The target is ribosomal-protein-alanine N-acetyltransferase from Eubacteriales, possibly just one domain of it: MRVYKDKKLTKVVCNNCGKNIKVNNSTIEEGVFFADYKWGYFSKKDGREDTFDLCEKCYDEITEKFLYKINTKNYTELL

The starting antibody Fv, numbered sequentially along each chain: VH: DVQLQESGPSLVKPSQTLSLTCSVTGDSGTSFPLSWIRKFPGNRLEYMGYVYYEDDKYYNPSLKSRISITRDTSKNQYYLDLNSVTTEDTATYYCANTPYGYWGQGTLVTVSA VL: DIVLTQSPATLSVTPGNSVSLSCRASQSVAILFHWYQQKSHESPRLLIKAASERASGIPSRFSGSGSGTDFTLSINSVETEDFGMYFCQQTFDDDLTFGGGTKLEIK

Predicted starting complex, target first:
Amino acid sequence: MRVYKDKKLTKVVCNNCGKNIKVNNSTIEEGVFFADYKWGYFSKKDGREDTFDLCEKCYDEITEKFLYKINTKNYTELL
Amino acid sequence: DVQLQESGPSLVKPSQTLSLTCSVTGDSGTSFPLSWIRKFPGNRLEYMGYVYYEDDKYYNPSLKSRISITRDTSKNQYYLDLNSVTTEDTATYYCANTPYGYWGQGTLVTVSA
Amino acid sequence: DIVLTQSPATLSVTPGNSVSLSCRASQSVAILFHWYQQKSHESPRLLIKAASERASGIPSRFSGSGSGTDFTLSINSVETEDFGMYFCQQTFDDDLTFGGGTKLEIK
Repeated sequence: MRVYKDKKLTKVVCNNCGKNIKVNNSTIEEGVFFADYKWGYFSKKDGREDTFDLCEKCYDEITEKFLYKINTKNYTELL
Repeated sequence: DVQLQESGPSLVKPSQTLSLTCSVTGDSGTSFPLSWIRKFPGNRLEYMGYVYYEDDKYYNPSLKSRISITRDTSKNQYYLDLNSVTTEDTATYYCANTPYGYWGQGTLVTVSA
Repeated sequence: DIVLTQSPATLSVTPGNSVSLSCRASQSVAILFHWYQQKSHESPRLLIKAASERASGIPSRFSGSGSGTDFTLSINSVETEDFGMYFCQQTFDDDLTFGGGTKLEIK
């Protein structure tokens, strides 16, 4: 969950466990999974946009329960 | 479903350490921060702090010099230690995962000579 | 510390009437704000999370509203089981704080 004040990011909270994600001067300083999805024409949710945040622990716990493993690609240069 | 239960002494003498255990049973399907909260006579609630992982802790500044919150993941237990207690530490102590709504039953601790 | 001020301290009501409980934060907590009920000799029970979202199993006569600094808990048609203490809480920062409570009692 994200909170803005005067169009600046002030708070990020894990939707699953309530953990506060570190934010300093509108910069996220801790690992977080941000989901932002717009449901399309074929969905019963057409025209709906969902957003949420997961801390790394919650992301790992949720994705470990998937029937099939997530696809992972490791990059050698990040910036 | 998750159940939380506090345990420990109901009477502690001034200057001693108050030590409580929170036992967690059941399965919520997720890990959560475990908080300690106390309710004073007169219905005032005070947040004491939390522990999530070994390094992810917070203590209320008013208690910072006296409090320790720890966990044993193998036993699914959480511990509260409050040093150098006075009669002003008399309260009902709860473990909880706010705002998920899991609260222990609470345990009354009286600090008296 | 973010101070939460609840009002009134005591609310006397006849069952069947509707009431509103107020909580004001000393600074914005956005919607990271929650309501609890505590009956005598019981643990607190989560009623409303994130200002307006009813917790699981909470009757629809309970509703929450507000954001930022001013929050309201509304109870439509108070039932005898609703009497007790009501507390507000913020989780906007790690230094979590509670309001002083409102006692809902039978008139």

All structures and outcomes here are computed predictions, untested by experiment.

Q: What does VH Pro33→Ile + VH Tyr53→Asp + VL Phe92→Trp do to the starting design?

A: It is predicted to improve binding and becomes the parent sequence. In CDR-H1, VH Ile33 rests against target Cys17 and Lys19, where proline only grazed Cys17. In CDR-H2, VH Asp53 turns a simple contact with target Lys57 into a salt bridge. In CDR-L3, the larger VL Trp92 keeps the contacts with target Lys11 and also reaches Val3. Any of the three could contribute.

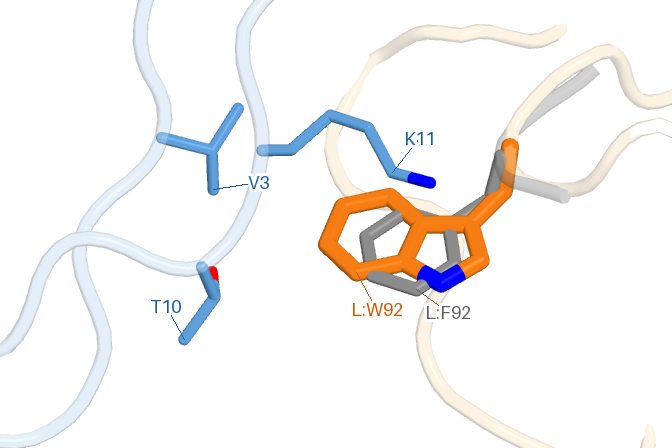
VL Phe92→Trp beside target Val3, Thr10 and Lys11, with the old side chain gray, the new one orange and target residues blue. Here and below, any dashes link polar atoms that lie close in one sampled model; the text counts only contacts that most of the models share.

Q: How does VH Asp53→Arg + VL Asp93→Gln fare?

A: The pair is predicted to impair binding, so the parent stays. VH Arg53 replaces the salt bridge to target Lys57 with a likely repulsion between positive charges. VL position 93 is marginal to the interface either way.

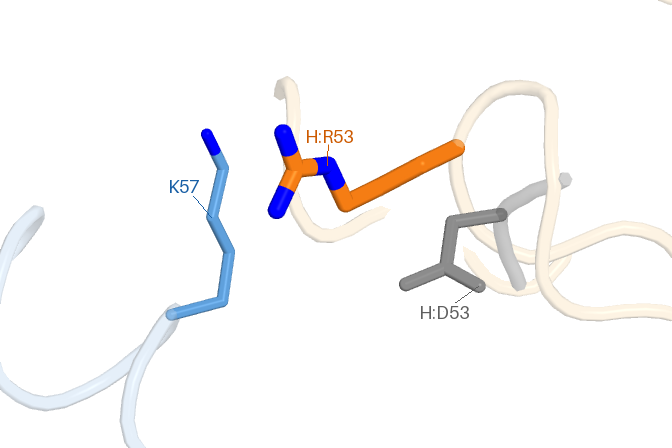
VH Asp53→Arg near target Lys57.

Q: What about VH Tyr52→Ser + VH Asp53→Leu?

A: Binding is predicted to be severely impaired, and the design is dropped. It cannot be placed reliably on the target, so its contacts are unknown. Serine lacks the ring that lay against target Lys19 and Lys57, and leucine cannot form the salt bridge.

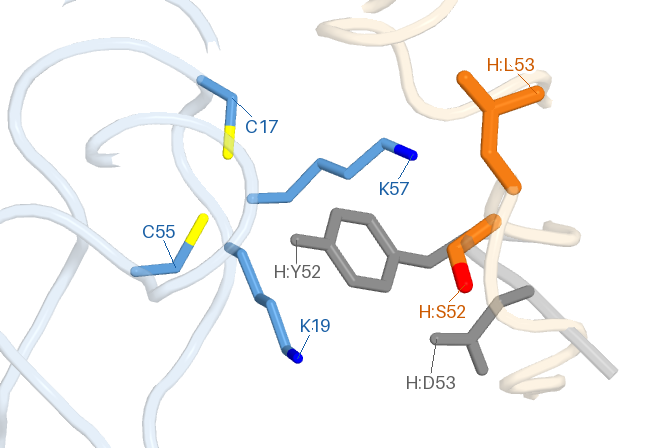
VH Tyr52→Ser + VH Asp53→Leu with target Cys17, Lys19, Cys55 and Lys57.

Q: What follows from VH Thr30→Ile + VH Tyr52→Phe + VH Asp53→Gly?

A: Predicted binding is about unchanged, and the parent is kept. VH Gly53 gives up the salt bridge, but VH Ile30 adds contact with target Lys57 and Glu61, and VH Phe52 extends to target Cys55. The extra packing may offset the lost charge pair.

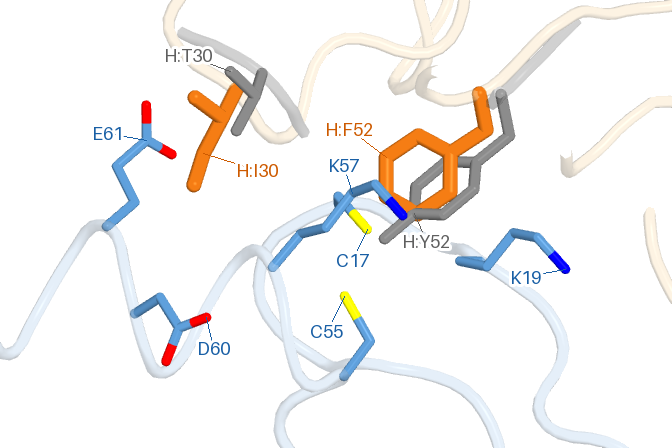
VH Tyr52→Phe + VH Thr30→Ile among target Cys17, Lys19, Cys55, Lys57, Asp60 and Glu61.

Q: And VH Ser31→Ala + VH Tyr52→Phe?

A: These mutations are predicted to improve binding, and both enter the parent sequence. VH Ala31 loses serine's side-chain hydrogen bonds to target Cys58 and Glu61, but nestles against Lys57 and Cys58 and keeps its backbone bond to Glu61. VH Phe52 adds contact with target Cys17 and a backbone hydrogen bond to Lys57. Shedding two hydroxyls may suit a patch formed by cysteines and lysine's hydrocarbon stem.

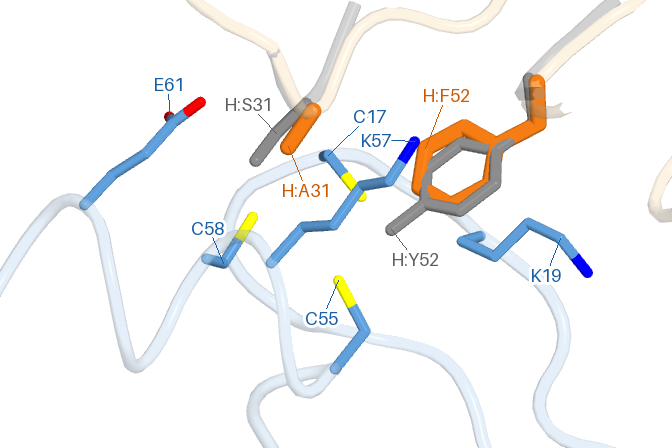
VH Ser31→Ala + VH Tyr52→Phe with target Cys17, Lys19, Cys55, Lys57, Cys58 and Glu61.

Q: What happens with VH Ala31→Gln + VH Phe52→Asp?

A: The design is predicted to impair binding greatly and is discarded. No dependable bound arrangement emerges. Glutamine may crowd alanine's niche by target Cys58, while aspartate, though attracted to lysines, probably cannot replace a ring's broad nonpolar surface.

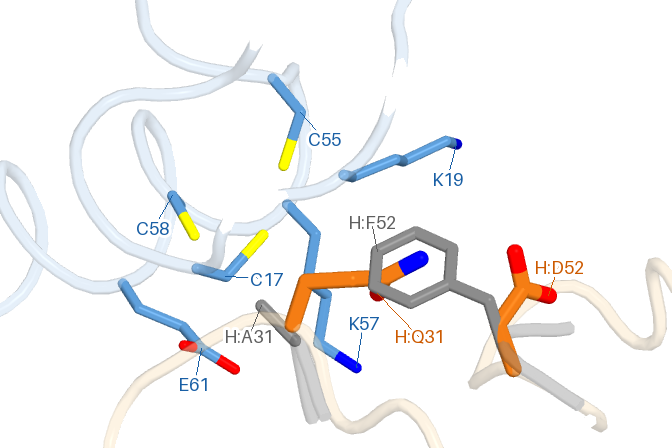
VH Ala31→Gln + VH Phe52→Asp with target Cys17, Lys19, Cys55, Lys57, Cys58 and Glu61.

Q: What is the effect of VH Pro99→His + VH Tyr100→Arg in CDR-H3?

A: Together they are predicted to improve binding, and both are carried forward. VH Pro99 had no lasting contact, whereas histidine touches target Gly18 and hydrogen-bonds to its backbone. VH Arg100 gives up tyrosine's contact with target Cys17 but bonds to both the backbone and side chain of Asn16. This target loop appears to welcome hydrogen-bond donors.

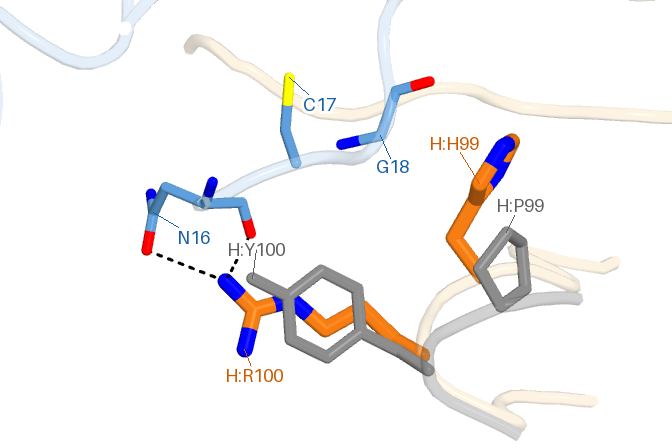
VH Tyr100→Arg + VH Pro99→His beside target Asn16, Cys17 and Gly18.

Q: How does VH Gly29→Asn + VH Arg100→Ile + VL Asp94→Tyr compare?

A: It is predicted to impair binding and is set aside. VH Asn29 gains a hydrogen bond to target Glu61, but VH Ile100 loses the bonds to target Asn16, and VL Tyr94 merely touches target Asn20 where aspartate hydrogen-bonded. The losses seem to outweigh the gain.

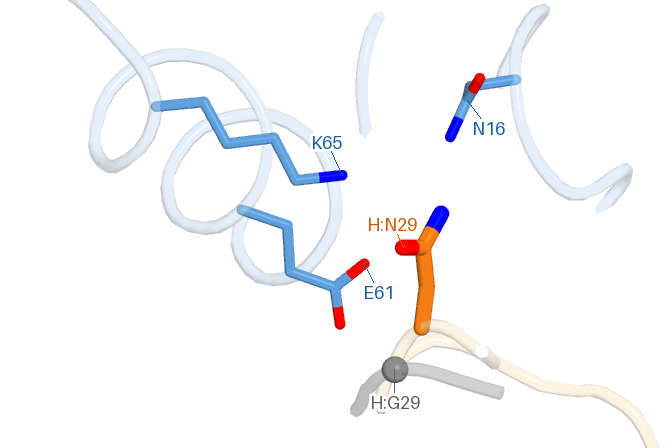
VH Gly29→Asn with target Asn16, Glu61 and Lys65.

Q: What comes of VH Asp53→Leu + VH Arg100→Gly + VL Ala30→Lys?

A: The combination is predicted to impair binding sharply, so the parent stands. Its position on the target is uncertain. The mutations remove the side chains that bonded to target Lys57 and Asn16, and put a charge in CDR-L1 where alanine met the nonpolar target Val3.

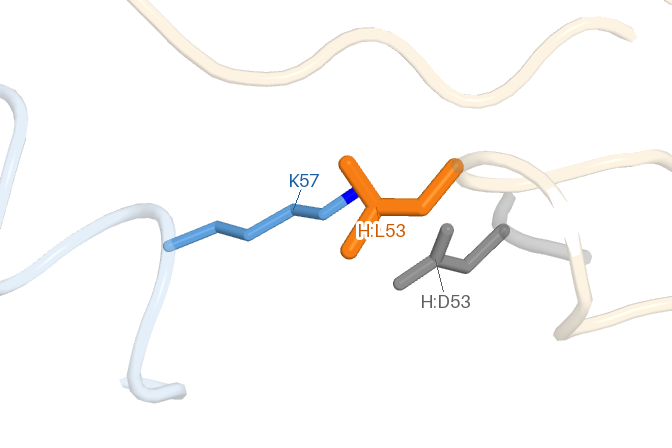
VH Asp53→Leu near target Lys57, with the variant laid onto the earlier design's pose.

Q: What does VL Asp93→Leu + VL Asp94→Met do?

A: This design is predicted to impair binding and is not kept. VL Leu93 loses only faint contacts, but VL Met94 forfeits the hydrogen bond to target Asn20. As with tyrosine there, a greasier side chain seems a poor partner for that amide.

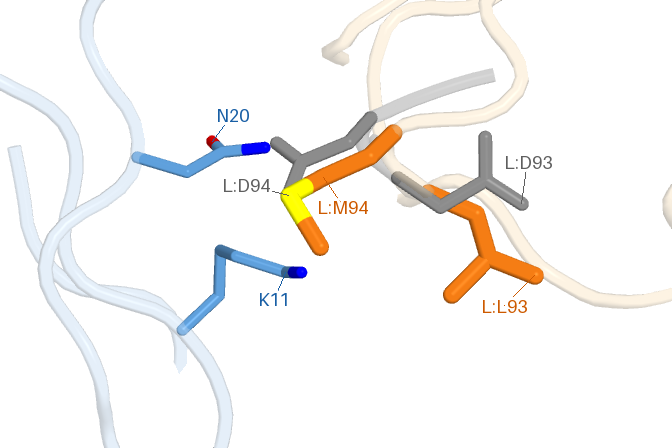
VL Asp94→Met + VL Asp93→Leu near target Lys11 and Asn20.

Q: What about VH Gly29→Ala + VH Ala31→Tyr + VL Asp93→Glu?

A: Binding is predicted to be impaired, leaving the parent in place. VH Tyr31 lies against target Lys57 and Glu61 but loses Cys58, and backbone hydrogen bonds from VH Thr30, Tyr31 and Phe52 disappear, despite a new one from VL Thr91 to target Asn20. The bulky ring may displace its loop. The other two mutated residues make little contact.

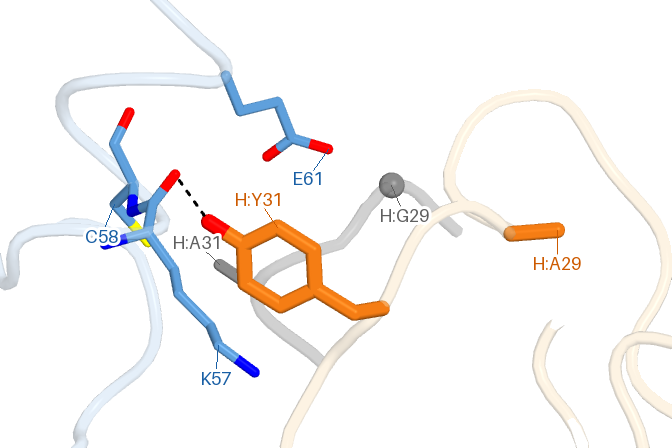
VH Ala31→Tyr + VH Gly29→Ala with target Lys57, Cys58 and Glu61, the old binder laid onto the new pose.

Q: How does VH Ala31→Gly + VL Trp92→Asn turn out?

A: Both together are predicted to impair binding, and neither is retained. VH Gly31 only brushes the target, and neighbouring VH Thr30 loses its hydrogen bonds to target Glu61. VL Asn92 keeps the backbone bond to target Lys11 but lacks the ring's packing against Val3 and Lys11. Both sites probably need nonpolar surface.

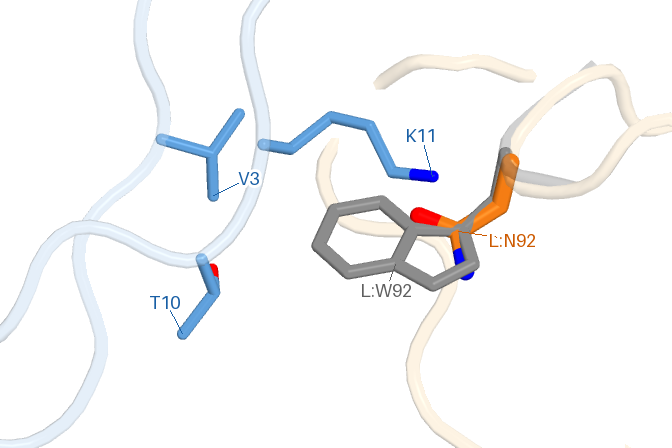
VL Trp92→Asn beside target Val3, Thr10 and Lys11.

Q: And VH Gly29→Asp + VH Ala31→Tyr?

A: The pair is predicted to impair binding, so the parent remains. VH Asp29 finds no stable partner. VH Tyr31 holds the backbone bond to target Glu61 this time, but leaves Lys57 and Cys58, again suggesting a poor fit.

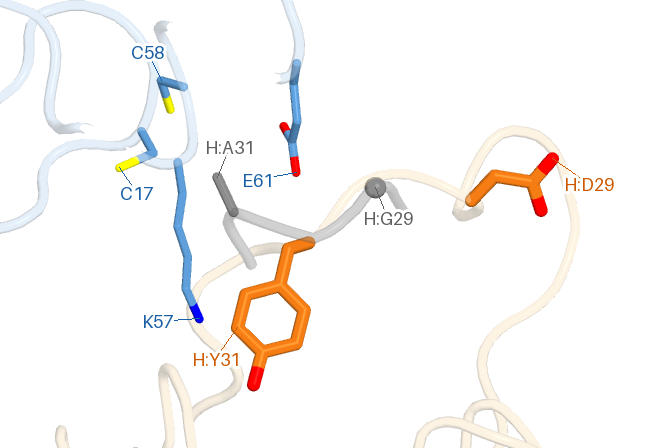
VH Ala31→Tyr + VH Gly29→Asp with target Cys17, Lys57, Cys58 and Glu61.

Q: What results from VH Gly29→Phe + VH Ala31→Asn + VH Asp53→Glu?

A: The set is predicted to impair binding and is dropped. VH Asn31 hydrogen-bonds to target Lys57 and Glu61, but backbone bonds from VH positions 30, 31 and 52 are lost. VH Phe29 does not engage. VH Glu53 touches target Lys57 without a salt bridge, so length may matter as well as charge.

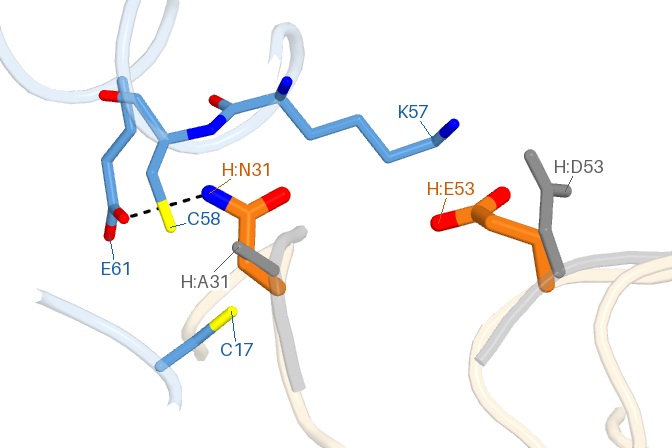
VH Ala31→Asn + VH Asp53→Glu with target Cys17, Lys57, Cys58 and Glu61.

Q: What is the effect of VH Gly29→Leu + VH Thr30→Arg?

A: Little change in binding is predicted, and the parent stays. VH Arg30 trades threonine's side-chain bond to target Glu61 for a salt bridge with Glu64, while VH Leu29 remains peripheral. VH Ala31 and Arg100 each lose a hydrogen bond, perhaps cancelling the gain.

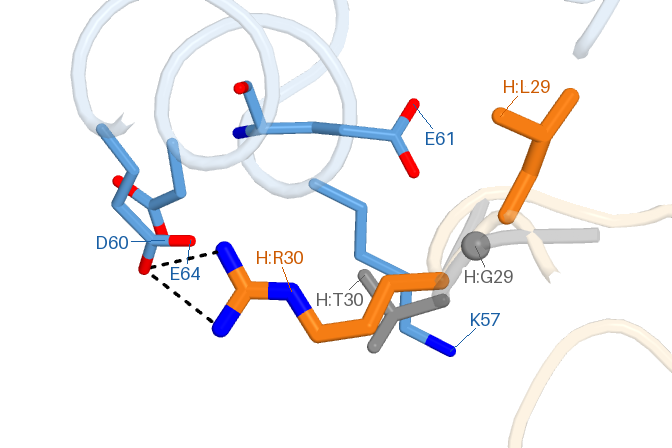
VH Thr30→Arg + VH Gly29→Leu with target Lys57, Asp60, Glu61 and Glu64.

Q: How does VH Ala31→Leu + VL Thr91→Ile fare?

A: It is predicted to impair binding and is not adopted. Neither new residue stays in contact with the target. VH Phe32 instead meets target Lys57, Cys58 and Glu61, and VH Thr30 loses its bonds to Glu61, suggesting that CDR-H1 shifts to accommodate leucine.

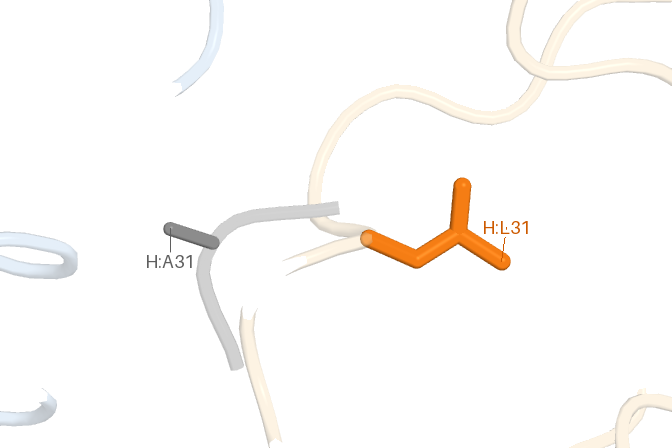
VH Ala31→Leu, with the old binder laid onto the new pose and no target residue close enough to draw.

The best design carries VH Ser31→Ala + VH Pro33→Ile + VH Tyr52→Phe + VH Tyr53→Asp + VH Pro99→His + VH Tyr100→Arg + VL Phe92→Trp. It is predicted to improve binding greatly over the start, with a confidently modelled interface: VH: DVQLQESGPSLVKPSQTLSLTCSVTGDSGTAFILSWIRKFPGNRLEYMGYVFDEDDKYYNPSLKSRISITRDTSKNQYYLDLNSVTTEDTATYYCANTHRGYWGQGTLVTVSA VL: DIVLTQSPATLSVTPGNSVSLSCRASQSVAILFHWYQQKSHESPRLLIKAASERASGIPSRFSGSGSGTDFTLSINSVETEDFGMYFCQQTWDDDLTFGGGTKLEIK

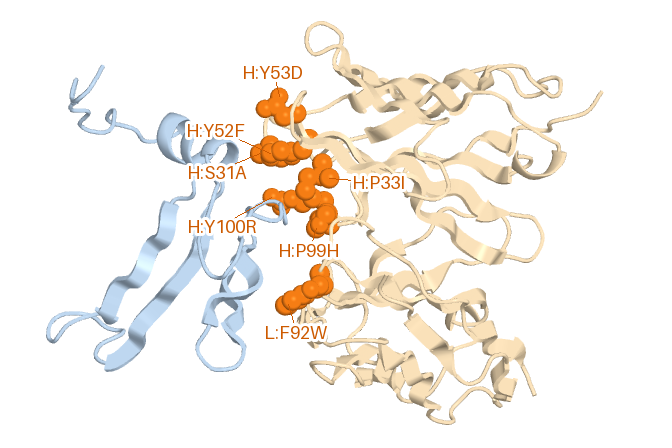
The final complex, target pale blue and binder pale orange, with side chains that differ from the start as orange spheres.

Since no mutation was tried alone, preferences at single positions are inferences. The predictions favor a small nonpolar alanine at VH 31 against target Lys57 and Cys58, with backbone bonds from VH 30 and 31 to target Glu61. They favor an aromatic ring at VH 52 across target Cys17, Lys19 and Lys57, with VH Ile33 alongside. VH Asp53 and Asp56 pair with target Lys57 and Lys19, and donors at VH 99 and 100 meet target Gly18 and Asn16. On VL, nonpolar residues at 30 to 32 and a large ring at 92 cover target Met1, Val3, Lys11 and Val13, while VL Asp94 bonds to target Asn20.

VH 30 appears tolerant, and VH 29 offers little. The predictions argue against glycine or anything bulky at VH 31, small polar residues at VH 52, arginine, leucine or glutamate at VH 53, shrinking VL 92, and giving up the hydrogen-bonding side chains at VH 100 and VL 94.